Interviewer: A tryptophan sits in a helix at this binding site, with a leucine beside it. What protein is this, and what faces it?

Designer: It is a KTSC domain-containing protein from Gracilibacillus, possibly just one domain, facing an antibody Fv. All structures and binding effects here are computed; none is measured.

Interviewer: The target sequence is: MMKTTTFNRQLWELNSFDSISYDKEKKLLCIYFFNGITLEFHSISEEIIFQFILETNKEGFIEERLKTTFPFHEVTCPSSVHLNM

The starting antibody is: VH: DVQLQESGPSLVKPSQTLSLTCSVTGDPIRIELGSWIRKFPGNRLEYMGFVTSSGWTYYNPSLKSRISITRDTSKNQYYLDLNSVTTEDTATYYCANGPIEYWGQGTLVTVSA VL: DIVLTQSPATLSVTPGNSVSLSCRASQSIGKRLHWYQQKSHESPRLLIKYASKLESGIPSRFSGSGSGTDFTLSINSVETEDFGMYFCQQGQSSLYTFGGGTKLEIK

Here is the predicted structure of the unmutated complex.
Amino acid sequence: MMKTTTFNRQLWELNSFDSISYDKEKKLLCIYFFNGITLEFHSISEEIIFQFILETNKEGFIEERLKTTFPFHEVTCPSSVHLNM
Amino acid sequence: DVQLQESGPSLVKPSQTLSLTCSVTGDPIRIELGSWIRKFPGNRLEYMGFVTSSGWTYYNPSLKSRISITRDTSKNQYYLDLNSVTTEDTATYYCANGPIEYWGQGTLVTVSA
Amino acid sequence: DIVLTQSPATLSVTPGNSVSLSCRASQSIGKRLHWYQQKSHESPRLLIKYASKLESGIPSRFSGSGSGTDFTLSINSVETEDFGMYFCQQGQSSLYTFGGGTKLEIK
């Protein structure tokens, strides 16, 4: 079951993302960046999610802990919403 | 600024459920993370767990069969329920928000016959 | 569980002198160690996060150092308002744990 959490940008001083989704059974973490890229991290235990939720430097956690420790890949989701130009 | 305030009974009998409320006020009012921590006589601090704005919970394994942490976003409140208390649960209970930067004033709960 | 051992349990100091408080972790926690101050009848107050990052509004006489398992909180030229309890807390695991505290008292 996928659960989604949105963080307060001002409280956490976030510049690149504010939403994540986690599926405990699949051990899948998705991070939704404002530039339209989604990072999918695999083999993510609940413990890592709890550490991320508690982390005050979340963007640093992504770069220094998640990307260096766990397998991940980029997903670019095509979206018709950005076509309203 | 965020302000947190614990409320609930100061005396609970053994075997009953200890129930506390954390009320959060200030700007911003949005509640992302509610934690409970307790301080025993003798200054030992114990992290009890947290609940997120989406309802995701973490509980200290030593309490997992007795603890429930819940929230009501419409009231900006978090709740602690600790079942089957004993005198060893006598402590000052604190709620906290964010990465444990803001603490409530604490409320002493005594478990006694 | 990650056990944090603080020493000494009590530290007596004359105002104006400097002190160092120790916190040791039972396993490596990187720099995920935080320091709190609790004065009598007050809530804990965050002083230092991530071993060495001074929290906003905390006097510069406070500093922290260390990584891995061995951490130090230093207070340069202790002032009378600094007396009270000091706790370390690890943020490496989701089960946050605290040290037993060091009481800083007037000599």

How do they meet?

Designer: Numbering runs sequentially along each chain, with HC for the antibody's heavy chain and LC for its light chain. The HC loops cover target Trp12, the nearby Phe7 and Asn8, and a greasy helical face made of Phe50, Ile53 and Leu54. The LC shares that face and reaches target Glu47, Gln51, Glu55 and Thr56. Each mutant is compared with the working design, the best so far.

Interviewer: What happens with HC R30Q and S53I?

Designer: Arg30 has no steady contact, and Ser53 only brushes target Thr6. The mutant ranks lower. Gln30 grazes target Leu11 and Ile53 of the HC finds no lasting partner, changes too small to explain the drop.

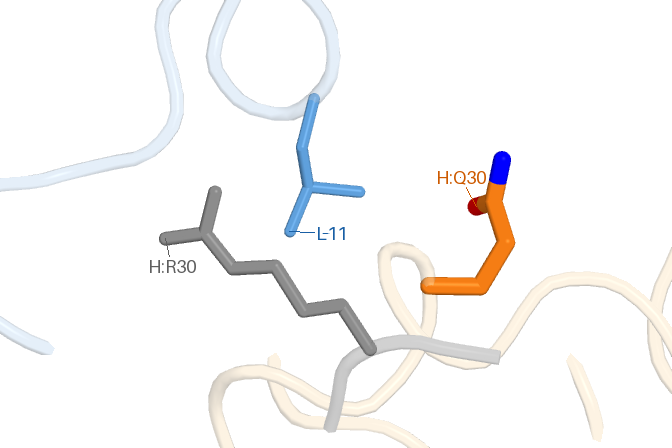
HC R30Q near target Leu11, with the old binder overlaid on the new pose; close-ups show old side chains gray, new ones orange and target residues blue. Throughout, dashed lines are the polar contacts of just the one model drawn; some don't hold up in repeat predictions, and the text doesn't count them.

Interviewer: And HC R30I with Y58V?

Designer: Arg30 is unengaged, while Tyr58 rests against target Phe50. The pair is predicted to be very damaging, and no reliable binding arrangement emerges. Valine may be too short to replace the ring, though either swap could be responsible.

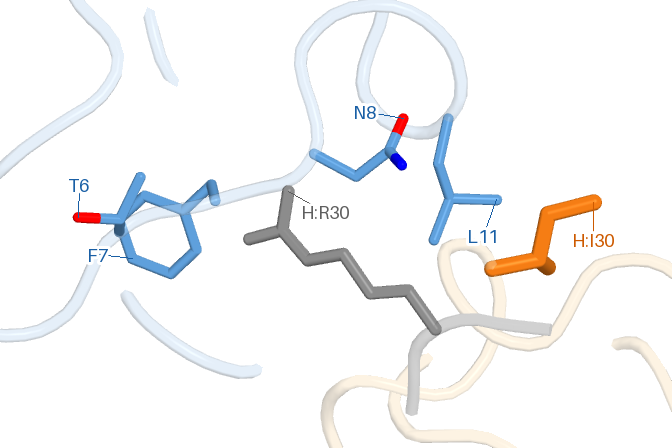
HC R30I overlaid on the earlier pose, near target Phe7, Asn8 and Leu11.

Interviewer: How about HC E32D and G55D?

Designer: Glu32 lies against target Phe7 and Asn8, hydrogen-bonding to the Asn8 backbone and Trp12. Gly55 has no regular partner. This mutant ranks higher and becomes the working design. Asp32 keeps those hydrogen bonds and now nestles against Leu11 and Trp12, while Asp55 makes no steady contact. The shorter acid plausibly fits more snugly, but the swaps share the credit.

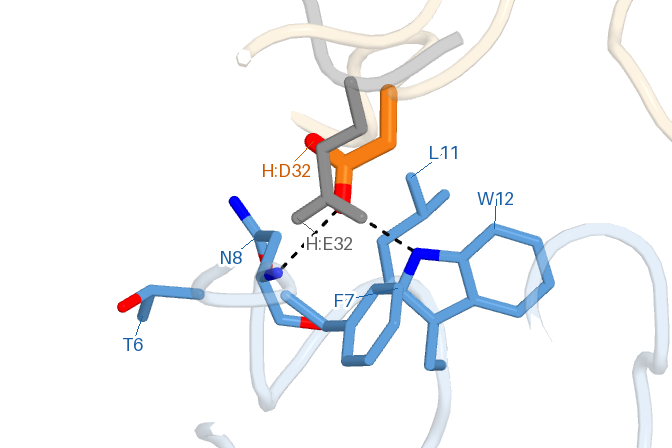
HC E32D among target Phe7, Asn8, Leu11 and Trp12.

Interviewer: What of HC W56G and E101D?

Designer: Trp56 spreads over target Lys3, Tyr22, Ile49 and Ile53; Glu101 just reaches Thr56. The modelled interface deteriorates sharply, leaving the placement uncertain. Glycine offers nothing to cover that patch and may loosen the loop.

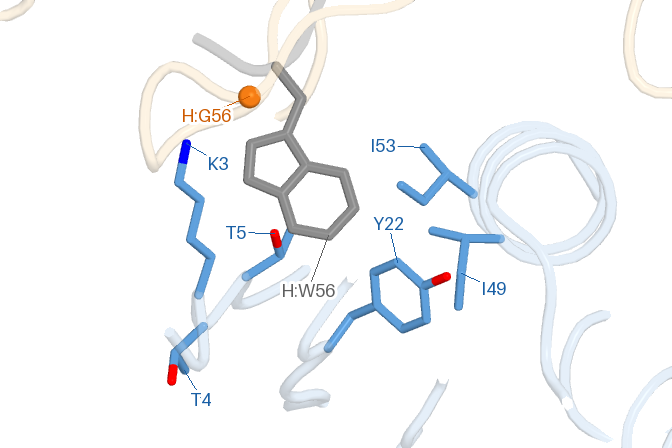
HC W56G beside target Lys3, Tyr22, Ile49 and Ile53.

Interviewer: Take HC I29M with D32G.

Designer: Ile29 skims target Leu11, and Asp32 bonds to Asn8 and Trp12. The result is far inferior by the score. Met29 only grazes Asn8 and Leu11, and Gly32 holds nothing steadily. Losing the acid's hydrogen bonds is the likeliest cause.

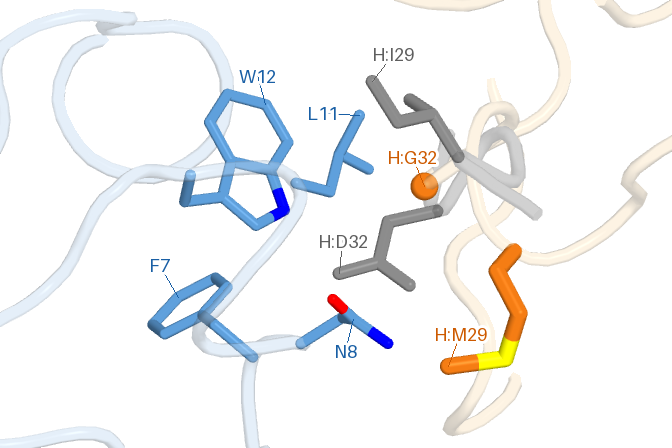
HC D32G and I29M near target Phe7, Asn8, Leu11 and Trp12.

Interviewer: What do HC L33Y and P99F do?

Designer: Leu33 sits against target Trp12 and Ile53, and Pro99 against Trp12 and Thr56. Together the swaps are predicted to weaken binding. Tyr33 keeps its neighbours and bonds to the Ile53 backbone, and HC Trp56 gains a bond to Thr5. But Phe99 leaves Trp12, and LC Tyr50 loses its bond to Glu55. The rings may crowd the centre and displace other contacts.

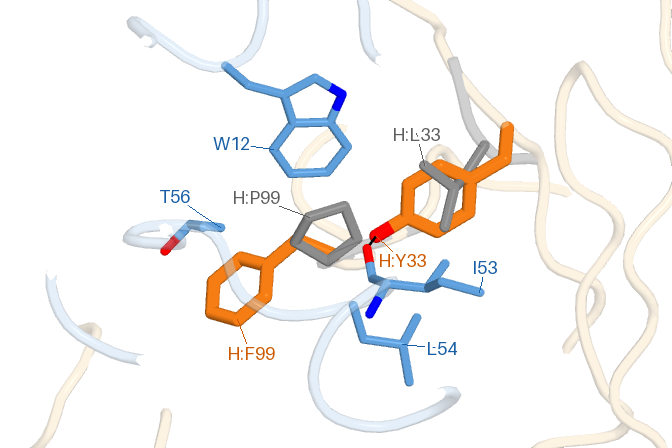
HC L33Y and P99F with target Trp12, Ile53, Leu54 and Thr56.

Interviewer: And HC W56F with LC Y96W?

Designer: Trp56 covers the patch around target Lys3 and Ile53, while Tyr96 leans on Leu54. The mutant ranks much lower. Phe56 retains Lys3 and Ile53, and Trp96 still meets Leu54. Despite some gains elsewhere, HC Leu33 loses target Ile53 and LC Ser94 loses its backbone bond to Glu47. Extra bulk at LC 96 may prop the surfaces apart.

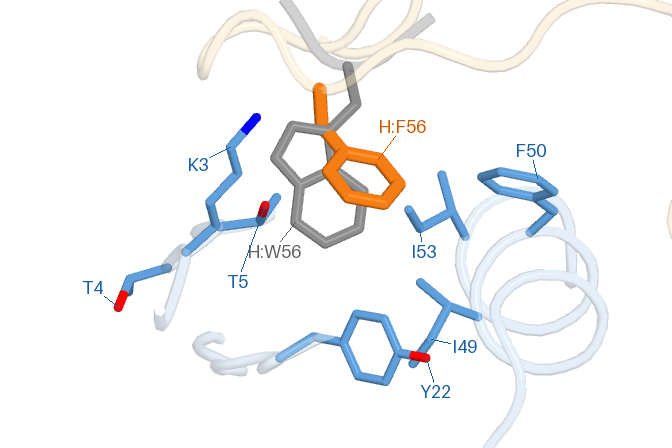
HC W56F near target Lys3, Tyr22, Ile49 and Ile53.

Interviewer: Consider HC D32P and LC S94F.

Designer: Asp32 holds target Asn8 and Trp12; Ser94 hydrogen-bonds to Glu47 and touches Phe50. These swaps are predicted to weaken binding greatly, and the model cannot settle on a complex. Neither new side chain can hydrogen-bond, which probably matters at these polar spots.

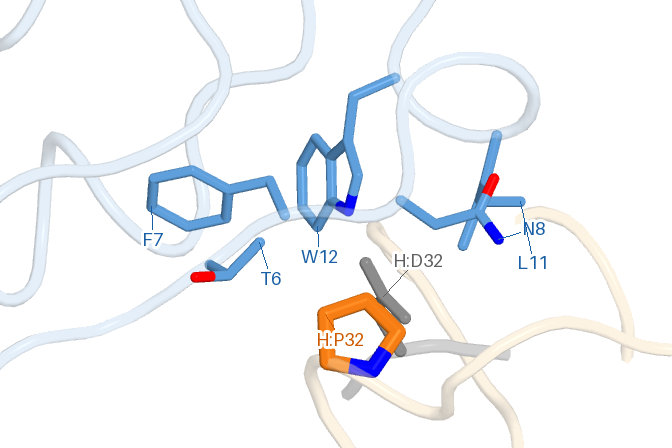
HC D32P beside target Phe7, Asn8, Leu11 and Trp12.

Interviewer: How do HC P99M and LC Y50F fare?

Designer: Pro99 contacts target Trp12 and Thr56, and Tyr50 hydrogen-bonds to Glu55 and Thr56. The mutant falls far down the ranking, with no trustworthy docking. Phenylalanine lacks the hydroxyl, while methionine removes proline's restraint on the loop. Their effects can't be separated.

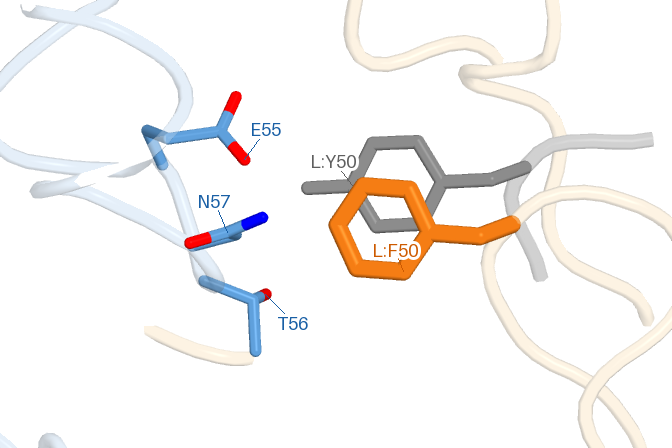
LC Y50F facing target Glu55, Thr56 and Asn57.

Interviewer: What about HC F50H with LC S93L?

Designer: HC Phe50 lies on the target's Phe50, Ile53 and Leu54, whereas Ser93 merely brushes Glu47 and Gln51. The prediction is severely damaging, with no dependable geometry. Histidine's polar ring is probably a poor match for that greasy face.

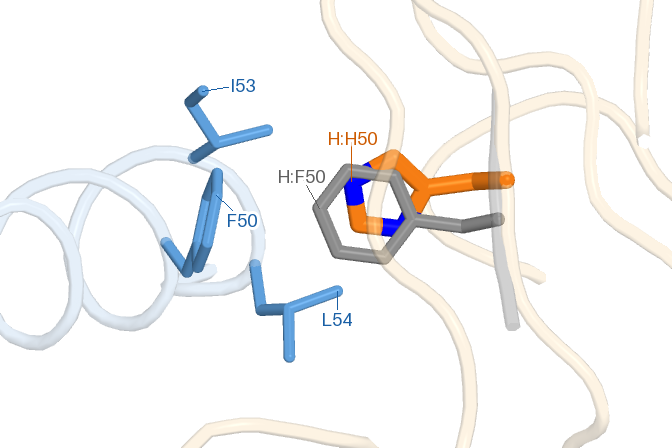
HC F50H at target Phe50, Ile53 and Leu54.

Interviewer: Suppose HC L33Y comes with LC R32K.

Designer: Leu33 touches target Trp12 and Ile53. Arg32 forms a salt bridge with Glu55 but sits near the like-charged Arg65. This pair ranks far lower and yields no convincing complex. Lysine preserves the charge, and tyrosine appears in both of these lower-ranked mutants at HC 33, so I suspect crowding again.

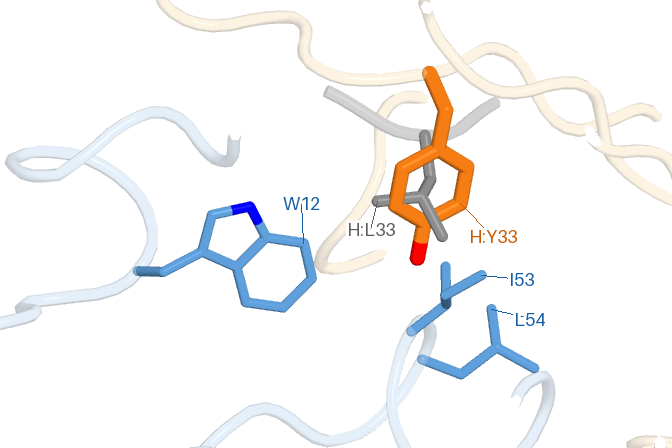
HC L33Y beside target Trp12, Ile53 and Leu54.

Interviewer: And HC D32Y with W56S?

Designer: Asp32 bonds to target Asn8 and Trp12, and Trp56 covers Ile53 and its neighbours. By the score this is greatly inferior, and the antibody's position is unresolved. A bulky ring replaces a compact acid while serine gives up hydrophobic cover, so both could hurt.

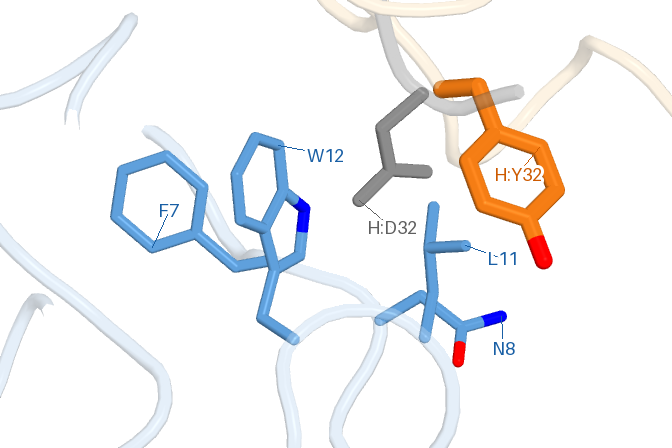
HC D32Y overlaid on the earlier pose, among target Phe7, Asn8, Leu11 and Trp12.

Interviewer: What follows from HC T57K and Y58E?

Designer: Thr57 grazes target Phe50, and Tyr58 presses against it. The modelled interface deteriorates. Lys57 and Glu58 keep those contacts, and the loop gains hydrogen bonds to target Lys3 and Thr5. However, Glu58 lies close to target Glu47, and repulsion between the acids may outweigh the gains.

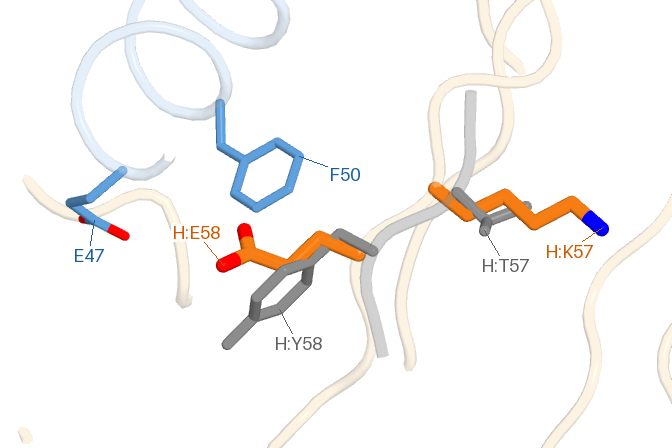
HC Y58E and T57K near target Glu47 and Phe50.

Interviewer: How about LC R32P and Y50L?

Designer: Arg32 pairs with target Glu55 near Arg65, and Tyr50 bonds to Glu55 and Thr56. The swaps are predicted to be tolerated, ranking about level, so the working design stays. Pro32 skims Glu55 and Thr56, and Leu50 rests on Thr56. The HC gains some contacts with Leu11 and Leu54 while losing others. Repacking and relief from Arg65 may offset the lost bonds, which are evidently not indispensable.

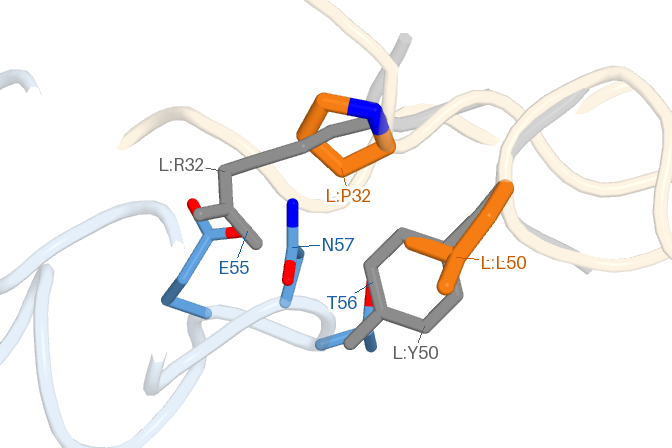
LC Y50L and R32P near target Glu55, Thr56 and Asn57, with the old binder overlaid on the new pose.

Interviewer: Take HC F50K with LC Q92R.

Designer: HC Phe50 covers the hydrophobic helix face, and Gln92 bonds through its backbone to target Gln51. Predicted binding weakens drastically, with no credible arrangement. Lysine would bury a charge against Ile53 and Leu54, and arginine might be repelled by target Arg65.

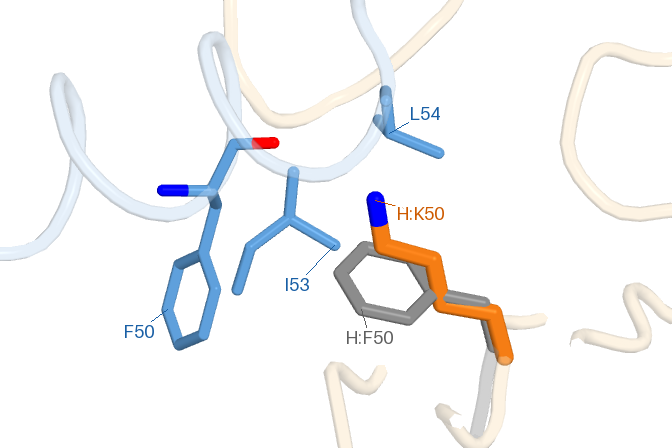
HC F50K overlaid on the earlier pose, at target Phe50, Ile53 and Leu54.

Interviewer: And HC W56I with LC Q92E?

Designer: Trp56 contacts target Lys3, Tyr22, Ile49 and Ile53, and Gln92 has its backbone bond to Gln51. The combination is predicted to be advantageous and becomes the working design. Ile56 sits against Thr5 and Ile53. Glu92 keeps the backbone bond and adds a salt bridge to Arg65, while HC Pro99 shifts from Thr56 to Leu54. The charge pair is a plausible source of the gain, with isoleucine apparently supplying enough hydrophobic cover.

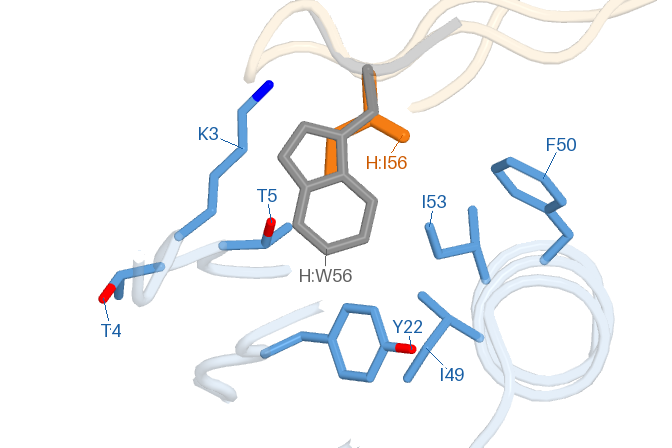
HC W56I near target Lys3, Thr5, Tyr22 and Ile53.

Interviewer: What happens with HC S54D and LC R32Y?

Designer: Ser54 lightly touches target Thr4, Thr5 and Thr6, and Arg32 bridges to Glu55. The mutant ranks far lower. Asp54 stays in light contact, Tyr32 lies against Arg65, and LC Lys31 gains a salt bridge to Glu64, but HC Pro99 loses Leu54. The missing Glu55 bridge seems an insufficient explanation, since the proline mutant tolerates that loss. The ring's bulk or the added acid may contribute.

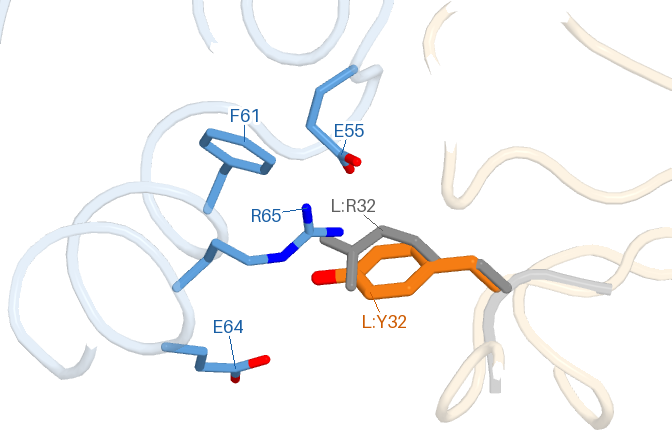
LC R32Y among target Glu55, Phe61, Glu64 and Arg65.

Interviewer: And HC L33V with LC Y96L?

Designer: Leu33 meets target Trp12 and Ile53, and Tyr96 meets Leu54. The modelled interface improves greatly, and both swaps are kept. Val33 retains its partners and adds Phe7, while Leu96 still touches Leu54. HC Arg30's backbone and Asp32 gain bonds to Asn8, and HC Thr52 settles against Ile53. Some contacts go, including LC Glu92's bond to Gln51. Smaller side chains probably let the surfaces seat more closely, consistent with the poor showing of larger ones at both positions.

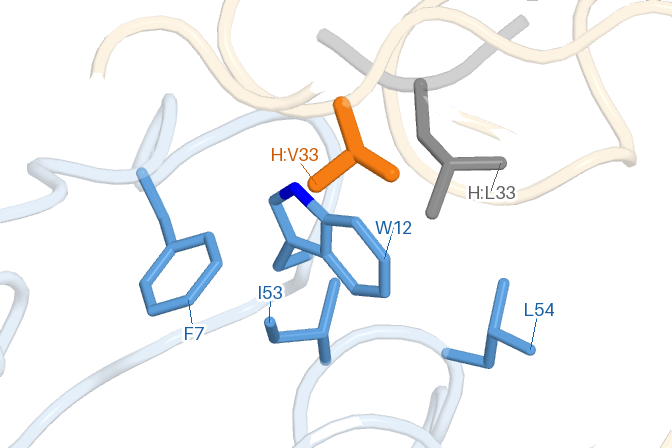
HC L33V with target Phe7, Trp12, Ile53 and Leu54.

Interviewer: Which design comes out best overall?

Designer: That one, carrying HC E32D, L33V, G55D and W56I with LC Q92E and Y96L. It ranks far above the start, and its interface is confidently predicted. Its sequence is: VH: DVQLQESGPSLVKPSQTLSLTCSVTGDPIRIDVGSWIRKFPGNRLEYMGFVTSSDITYYNPSLKSRISITRDTSKNQYYLDLNSVTTEDTATYYCANGPIEYWGQGTLVTVSA VL: DIVLTQSPATLSVTPGNSVSLSCRASQSIGKRLHWYQQKSHESPRLLIKYASKLESGIPSRFSGSGSGTDFTLSINSVETEDFGMYFCQQGESSLLTFGGGTKLEIK

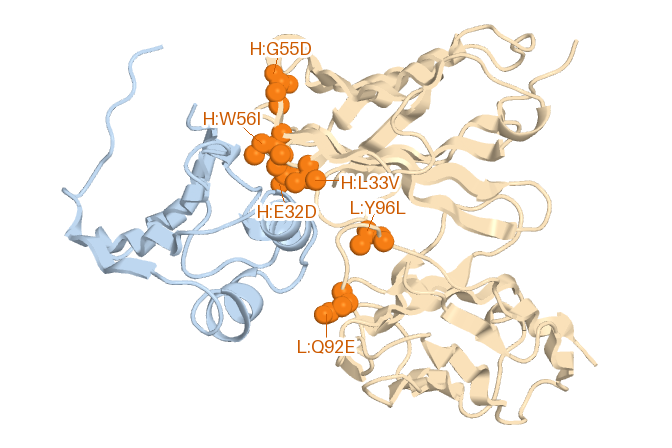
The whole final complex, with the target pale blue, the binder pale orange and side chains that differ from the start as orange spheres.

Interviewer: So what does this target want from a binder?

Designer: The predictions favor a closely fitted hydrophobic centre with polar contacts around it, though the swaps come in pairs, so individual preferences are inferences. Target Phe50, Ile53 and Leu54 are best met by aromatic rings at HC 50 and 58, with compact aliphatic residues at HC 33, HC 56 and LC 96. Around target Trp12, the models prefer aspartate at HC 32, bonding to it and Asn8, and proline at HC 99.

At the rim, they favor an acid at LC 92 facing Arg65. LC Arg32 and Tyr50 engage Glu55 and Thr56, although they can be replaced together without clear loss. They disfavor larger rings at HC 33 or LC 96, polar or charged residues at HC 50, a tiny residue at HC 56, an acid at HC 58 near Glu47, and giving up the acid at HC 32.